Designing an antibody Fv against Q58428

The target is the protein with UniProt accession Q58428, or possibly one domain of it. The binding site lies mostly on loops, with smaller helical and strand portions.

Target sequence: SGGKDINYIEVNYEIKKGSLFPPGFVDCNENISYNDEVVLIKDDTFLGIGRALMSGFEMKKAKHGALVNIRNVKS

Starting antibody: VH: QITLKESGPTLVKPTQTLTLTCSFSGFSLSTSGVGVGWIRQPPGKALEWLALIDWDDDKYHTTSLKTRLTISKDTSKNQVVLTMTNMDPVDTATYYCAREYYDFWSGSDAFDIWGQGTTVTVSS VL: ELVLTQPPSVSAAPGQKVTISCSGSSSNIGNNYVSWYQQLPGTAPKLLIYDNNKRPSGIPDRFSGSKSGTSATLGITGLQTGDEADYYCGTWDTSLSAYVFGGGTELTVL

This is the structural model for those sequences.
Amino acid sequence: SGGKDINYIEVNYEIKKGSLFPPGFVDCNENISYNDEVVLIKDDTFLGIGRALMSGFEMKKAKHGALVNIRNVKS
Amino acid sequence: QITLKESGPTLVKPTQTLTLTCSFSGFSLSTSGVGVGWIRQPPGKALEWLALIDWDDDKYHTTSLKTRLTISKDTSKNQVVLTMTNMDPVDTATYYCAREYYDFWSGSDAFDIWGQGTTVTVSS
Amino acid sequence: ELVLTQPPSVSAAPGQKVTISCSGSSSNIGNNYVSWYQQLPGTAPKLLIYDNNKRPSGIPDRFSGSKSGTSATLGITGLQTGDEADYYCGTWDTSLSAYVFGGGTELTVL
């Protein structure tokens, strides 16, 4: 949780458990792979943990469908 | 009132290319979150989604037919066009166009308004 | 082959309740919203349920939807002969980058 190669996904809203869809996506580590554990952040603040449903490269181009299964949200 | 109507030939020969036009009114493909898709249904069989084009000109095609399908739009004419190459008798079906409804706040992705369909027969 | 699996047919008497299942995977039903479509004989499909469990305007509340894990269910109570139709589930599949429909379920009201 602080390593240089963190699988981060930047979002634009306060997340809930469920799915991250493209409108909420801002940016990510493009080297994320399908099914990787990812950390969700907003304005450099940790929000929670999820699991990637596609690669980070694909996330940057996606317009449809869930990108991440959000499993844990910081309370 | 939102409407969509399919037009094109009703009979084509094997190996020919089918071109279908969806003409719509009451909405615009320049509106964020809006798309138009094509769905077909062979007689007595299930619905099969074929392709979709959205307001931002992103295009999606069913994997099995991707090399045979082309989808495009003319936003100023309120039209979407589907082209399907190398037609075969198994492609005989009713072809529908439908509006894809996006609600980005809820994440909705559904076909909320459908055309009446046009039946295309592929026969020698 | 079908990405979403539905029973081919279901039946029940007028006034009864029926459920129609739709089984998928994490790339579709598990993480994307599910819709249901009604196709009356000889007509185009009509959106019946969206966002897993929401009804468009004009759809009576005896039609309901739910989702659990990678399965979705359409419920119809107070069956009427006018409900005889084919019913399809549909959703986006992230791994295919495509929309998918189930194989359809024929409802007979006896």

HC and LC mark the antibody's heavy and light chains, each numbered sequentially rather than by an antibody scheme. At the start, HC loops meet target Pro23, Lys63 and His64, while LC loops touch target Ser19, Leu53, Met54, His64 through Ala66, and Asn69. Every structure here is a computational prediction, and every outcome is computed at its interface rather than measured.

1. Problem: What happens with LC Gly30→Glu + Asp51→Glu + Ser95→Tyr + Ser97→Arg + Ala98→Val, where none of the old residues holds a lasting target contact? Solution: Predicted affinity increases greatly over the start, making this the running best. In CDR-L3, LC Tyr95 rests against target Tyr34 and LC Arg97 forms a salt bridge with target Glu58, while LC Glu30 in CDR-L1 grazes target Ser19. Longer side chains probably reach aromatic and charged partners that the serines could not, although no single swap can be credited.

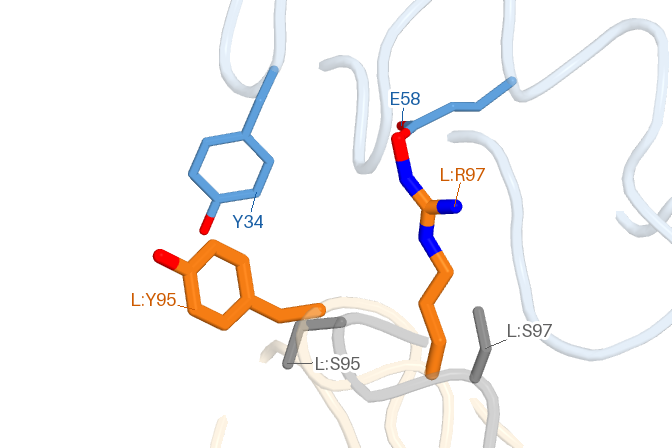
LC Ser95→Tyr + Ser97→Arg beside target Tyr34 and Glu58, with old side chains gray, new ones orange and target residues blue. Throughout, dashed lines are the polar contacts of just the one model drawn; the text goes by what most predictions agree on, which may be fewer bonds.

2. Problem: How does HC Ser30→Thr + HC Val34→Met + LC Glu51→Asp fare, given that these CDR-H1 and CDR-L2 positions do not engage the target? Solution: It underperforms the running best in silico. The new residues make no steady contact either, but HC Asp54 loses its salt bridge with target Lys63 and HC Tyr102 stops packing against that lysine. The cost is presumably indirect.

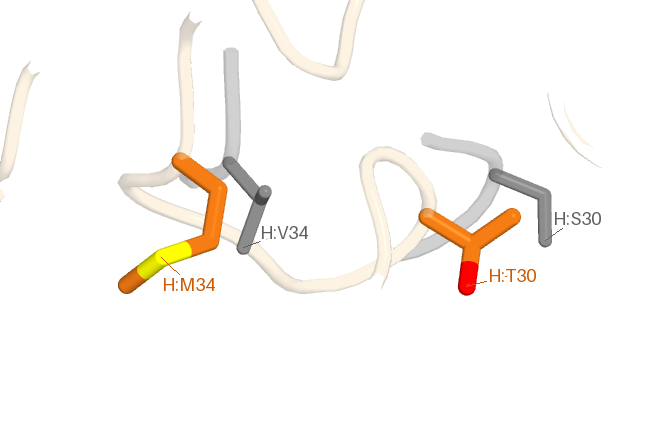
HC Ser30→Thr + Val34→Met, with no target residue close enough to draw.

3. Problem: What does LC Glu51→Asp do alone, shortening an acid that has no regular partner on the target? Solution: Predicted affinity decreases, so the glutamate stays. LC Asp51 has no partner either, yet target Lys63 loses its salt bridge with HC Asp54 and its packing with HC Trp55 and Asp56, while other contacts form. A shift in how the antibody sits may be responsible, and could also contribute to trial 2.

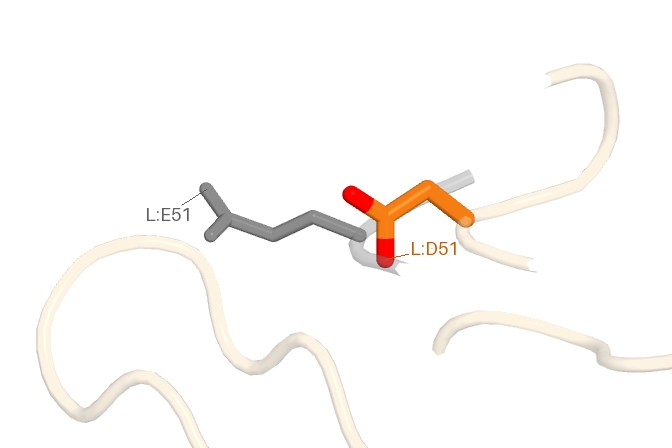
LC Glu51→Asp, with no target residue within drawing range.

4. Problem: What follows from HC Ser30→Thr + HC Val34→Met + LC Ala98 restored by Val98→Ala, all at positions without steady target contact? Solution: The variant underperforms in silico and is dropped. The replacements stay off the target, and HC Glu100 loses its hydrogen bond to target His64. Altered support for the binding loops is plausible, but the contacts do not reveal which swap matters.

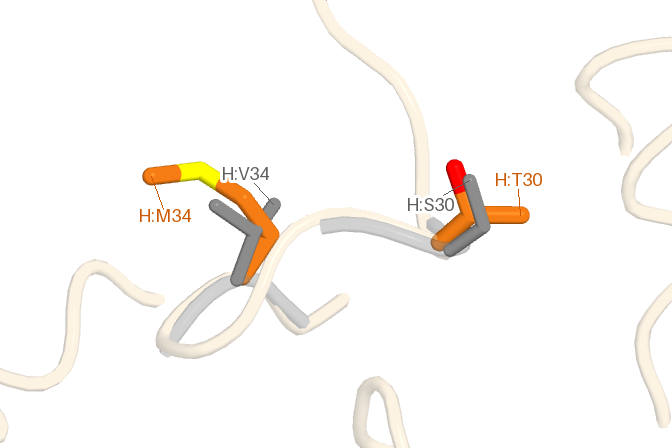
HC Ser30→Thr + Val34→Met, too far from the target for any of its residues to appear.

5. Problem: HC Trp55 lies against target Lys63, and HC Asp109 against target His64. What comes of HC Trp55→Tyr + Asp109→Leu? Solution: Predicted affinity decreases relative to the running best. HC Tyr55 only brushes the lysine, which also loses its salt bridge with HC Asp54, while HC Leu109 still meets the histidine. The smaller ring may cover the lysine less well, or leucine may suit the histidine's polar surroundings poorly.

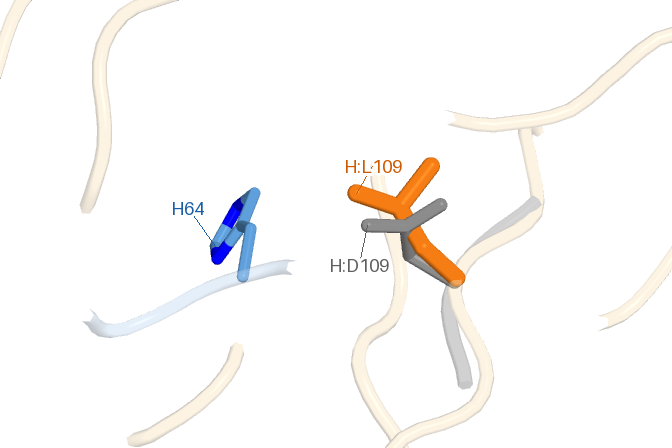
HC Asp109→Leu next to target His64.

6. Problem: HC Trp105 in CDR-H3 just grazes target Pro23. How does the design respond to HC Trp105→Phe? Solution: Predicted affinity is essentially unchanged, and the running best keeps tryptophan. HC Phe105 touches the proline just as lightly, suggesting that the larger ring adds little in this design.

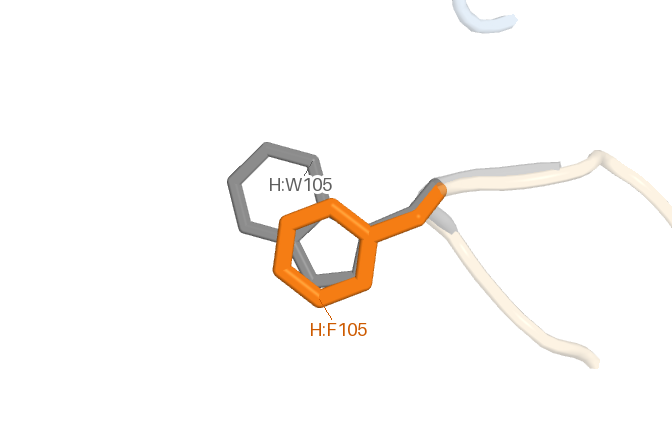
HC Trp105→Phe, with no target residue near enough to show.

7. Problem: HC Ser30 is off the interface, while LC Thr94 leans on target Leu53 and hydrogen-bonds to the backbone of target Ala66. What does HC Ser30→Thr + LC Thr94→Ser bring? Solution: The pair outperforms the running best in silico and is carried forward. LC Ser94 keeps the hydrogen bond but gives up the leucine contact, and the HC Asp54 salt bridge goes too. The hydroxyl thus seems more important than the methyl at LC 94, though the contacts do not explain the gain.

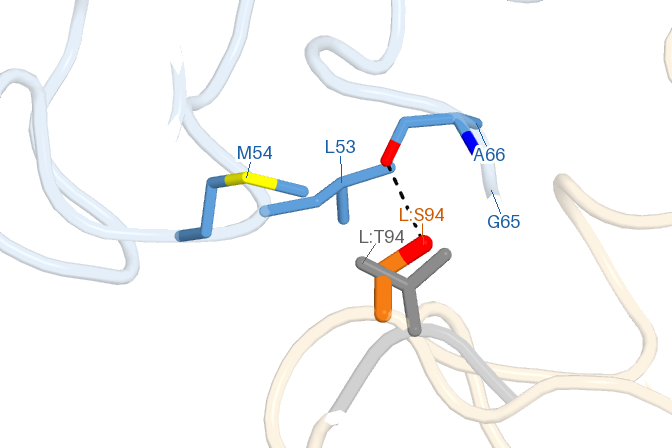
LC Thr94→Ser among target Leu53, Met54, Gly65 and Ala66.

8. Problem: What results from HC Val34→Met + HC Gly107→Ala + LC Glu51→Asp + LC Val98→Ala, when only the glycine reaches the target, skimming its Phe21? Solution: Predicted affinity increases, and all four swaps enter the running best. HC Ala107 packs against target Phe21, HC Phe104 reaches target Pro22, and HC Asp54 regains its salt bridge. A methyl against an aromatic ring is an appealing explanation, since the other swaps make no contact and appeared earlier in underperforming variants, but it is not tested alone.

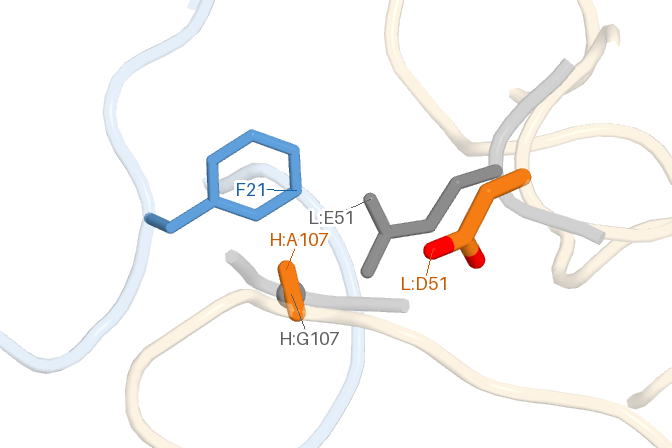
HC Gly107→Ala + LC Glu51→Asp, shown with target Phe21.

9. Problem: With HC Ala107 against target Phe21 and LC Ser35 lacking a target partner, what does HC Ala107→Gly + LC Ser35→Tyr do? Solution: This design underperforms in silico. HC Gly107 hardly reaches the ring, LC Tyr35 finds no partner, and HC Phe104 leaves target Pro22 and Pro23. Losing the methyl may loosen CDR-H3 here, or the bulky tyrosine may disturb its neighbours.

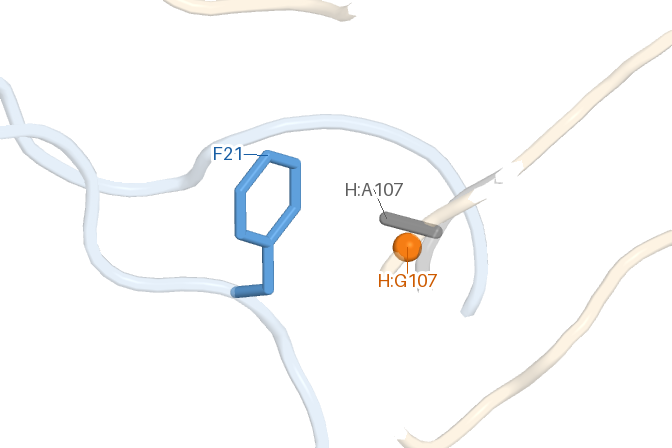
HC Ala107→Gly beside target Phe21.

10. Problem: HC Trp55 now only brushes target Lys63, HC Ala107 meets target Phe21, and LC Leu96 has no lasting contact. How does HC Trp55→Tyr + HC Ala107→Ser + LC Leu96→Lys compare? Solution: Predicted affinity decreases slightly, leaving the running best in place. HC Ser107 still packs against the phenylalanine, but neither HC Tyr55 nor LC Lys96 engages the target. Hydrogen bonds around target His64 rearrange and the HC Asp54 salt bridge disappears, which may account for the small cost.

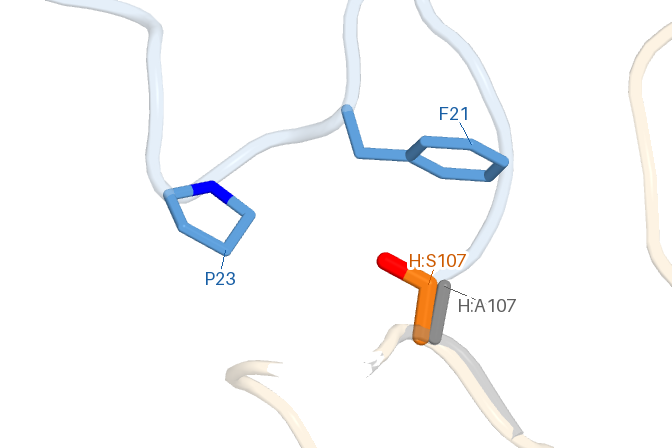
HC Ala107→Ser with target Phe21 and Pro23.

11. Problem: LC Asn31 in CDR-L1 hydrogen-bonds to target Ser19 through both backbone and side chain, and lies against target Ser19, Leu53 and Asn69. What is the effect of LC Asn31→Thr? Solution: It slightly outperforms the running best in silico and takes its place. LC Thr31 keeps the backbone bond and the packing with target Leu53 and Asn69. Meanwhile LC Glu30 gains a hydrogen bond to target Asn69, and LC Ser94 meets target Leu53. The compact, branched threonine may help these neighbours settle, offsetting its lost side-chain bond.

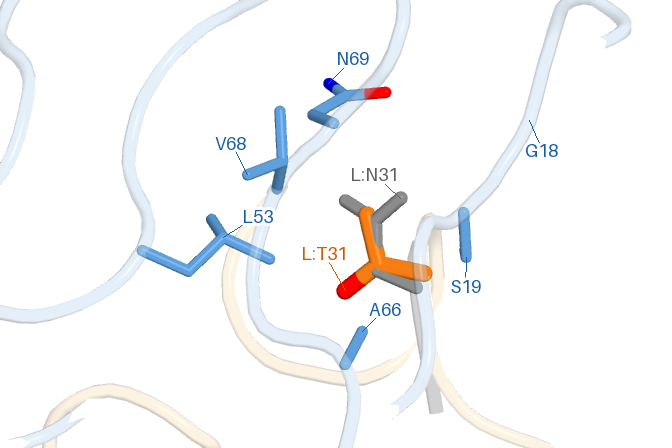
LC Asn31→Thr near target Ser19, Leu53 and Asn69.

12. Problem: HC Trp105 now rests on target Pro23, HC Ala107 on target Phe21, and LC Thr31 on target Leu53 and Asn69. What about HC Trp105→Arg + HC Ala107→Gly + LC Thr31→Asn? Solution: Predicted affinity decreases. LC Asn31 recovers its side-chain bond to target Ser19, but HC Arg105 and Gly107 only skim their partners, and HC Phe104 loses target Pro22 and Pro23. Poorer coverage of this nonpolar patch is a likely contributor.

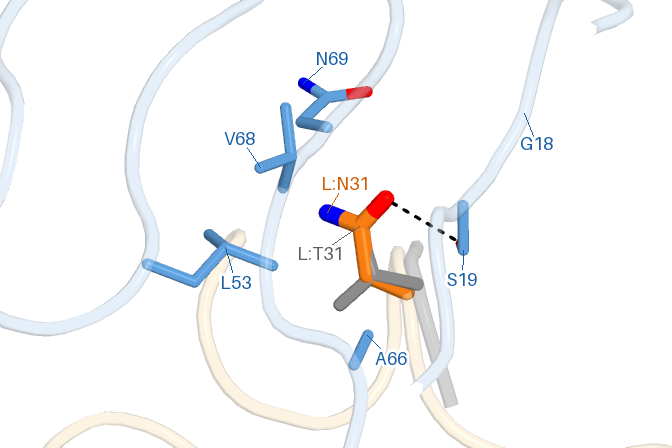
LC Thr31→Asn with target Ser19, Leu53 and Asn69.

13. Problem: HC Phe104 covers target Pro22 and Pro23, LC Thr31 meets target Ser19, Leu53 and Asn69, and LC Ala98 has no target partner. Where does HC Phe104→Tyr + LC Thr31→Asn + LC Ala98→Gly land? Solution: It comes out about level in silico and is not kept. HC Tyr104 covers both prolines, so either ring seems acceptable. LC Glu30 loses its bond to target Asn69, while HC Asp109 gains one to target His64 and LC Asn31 one to target Ser19, perhaps balancing out.

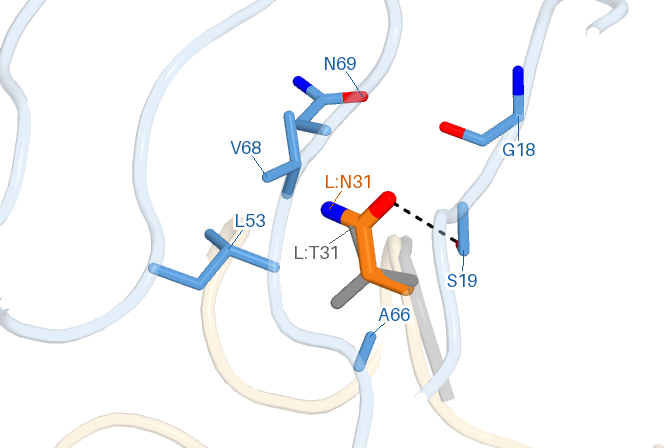
LC Thr31→Asn amid target Ser19, Leu53, Ala66 and Asn69.

14. Problem: LC Ser26 in CDR-L1 lightly touches target Leu53 and Asn69. What happens with LC Ser26→Trp? Solution: The swap underperforms the running best in silico. LC Trp26 hydrogen-bonds to target Tyr34 and spreads across target Tyr34, Asn35, Arg51, Ala52, Leu53 and Asn69, while LC Glu30 loses its bond to that last residue. Crowding or burial of polar groups might outweigh the added surface, so more contact need not mean higher predicted affinity.

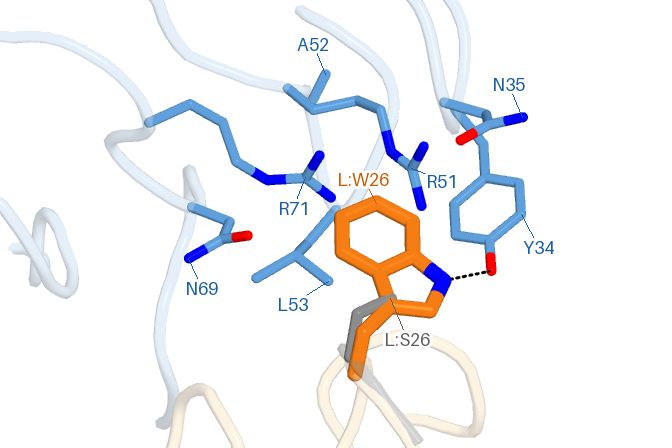
LC Ser26→Trp beside target Tyr34, Asn35, Arg51, Leu53 and Asn69.

15. Problem: How does HC Phe104→Tyr + HC Ala107→Gly + LC Ala98→Gly fare, changing the HC residues on target Phe21, Pro22 and Pro23 along with a noncontacting LC residue? Solution: Predicted affinity holds roughly steady, and the running best stands. HC Tyr104 keeps only target Pro23 and HC Gly107 grazes target Phe21, but HC Trp105 gains packing with target Gly24, HC Asp109 with target His64, and LC Arg97 with target Glu58. These may compensate, so alanine at HC 107 is not indispensable.

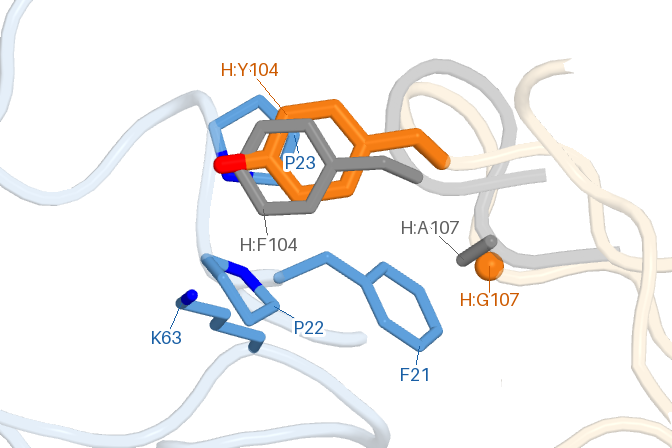
HC Phe104→Tyr + Ala107→Gly with target Phe21, Pro22, Pro23 and Lys63.

16. Problem: HC Asp54 now barely reaches target Lys63, HC Ala107 meets target Phe21, and LC Thr31 touches target Ser19, Leu53 and Asn69. What does HC Asp54→Tyr + HC Ala107→Gly + LC Thr31→Asn yield? Solution: Predicted affinity decreases. HC Tyr54 packs against and hydrogen-bonds to target His64, but HC Glu100 loses its bond there, and target Lys63 loses its salt bridge with HC Asp58 and its backbone bond with HC Tyr102. The new ring may disrupt this polar network, with the fainter contact from HC Gly107 possibly adding to the cost.

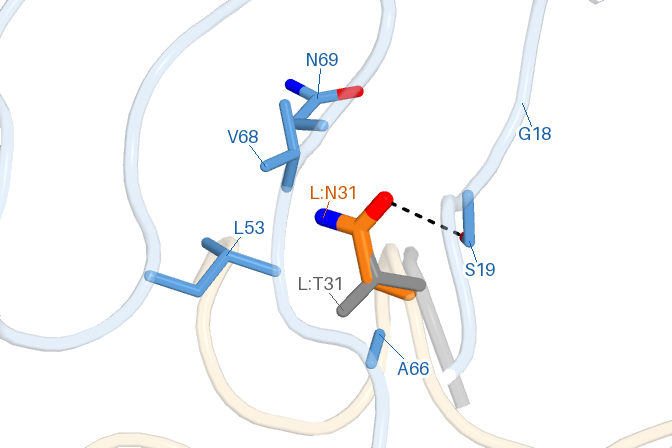
LC Thr31→Asn alongside target Ser19, Leu53 and Asn69.

The best design overall comes from trial 11 and far outperforms the start in silico. It carries HC Ser30→Thr + Val34→Met + Gly107→Ala and LC Gly30→Glu + Asn31→Thr + Thr94→Ser + Ser95→Tyr + Ser97→Arg, and its interface is predicted with confidence.

Final antibody: VH: QITLKESGPTLVKPTQTLTLTCSFSGFSLTTSGMGVGWIRQPPGKALEWLALIDWDDDKYHTTSLKTRLTISKDTSKNQVVLTMTNMDPVDTATYYCAREYYDFWSASDAFDIWGQGTTVTVSS VL: ELVLTQPPSVSAAPGQKVTISCSGSSSNIETNYVSWYQQLPGTAPKLLIYDNNKRPSGIPDRFSGSKSGTSATLGITGLQTGDEADYYCGTWDSYLRAYVFGGGTELTVL

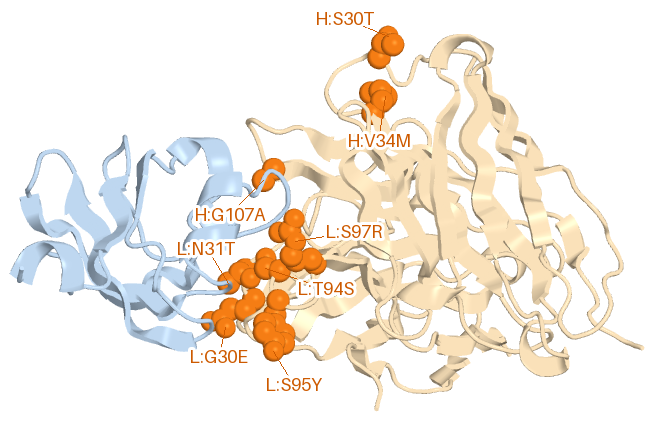
The final complex, with the target pale blue, the antibody pale orange and side chains that differ from the start as orange spheres.

The predictions favor acids and aromatic rings around target Lys63 and His64. HC Asp56 and Asp58 pair with the lysine, HC Glu100 hydrogen-bonds to the histidine, and HC Tyr102 and LC Trp92 pack alongside. Target Phe21, Pro22 and Pro23 suit nonpolar cover, with aromatics at HC 104, HC 105 and LC 33, and a small residue such as alanine at HC 107.

Near target Ser19, Leu53, Ala66 and Asn69, the predictions favor compact polar residues, namely LC Thr31, Asn32 and Ser94, with LC Glu30 reaching target Asn69. LC Tyr95 against target Tyr34 and LC Arg97 toward target Glu58 belong to the combination with the largest predicted gain.

They disfavor tryptophan at LC 26 and combinations that put tyrosine at HC 54 or 55, leucine at HC 109 or arginine at HC 105. Even positions off the interface, such as LC 51, can shift predicted affinity, so each swap is best judged in the design that carries it.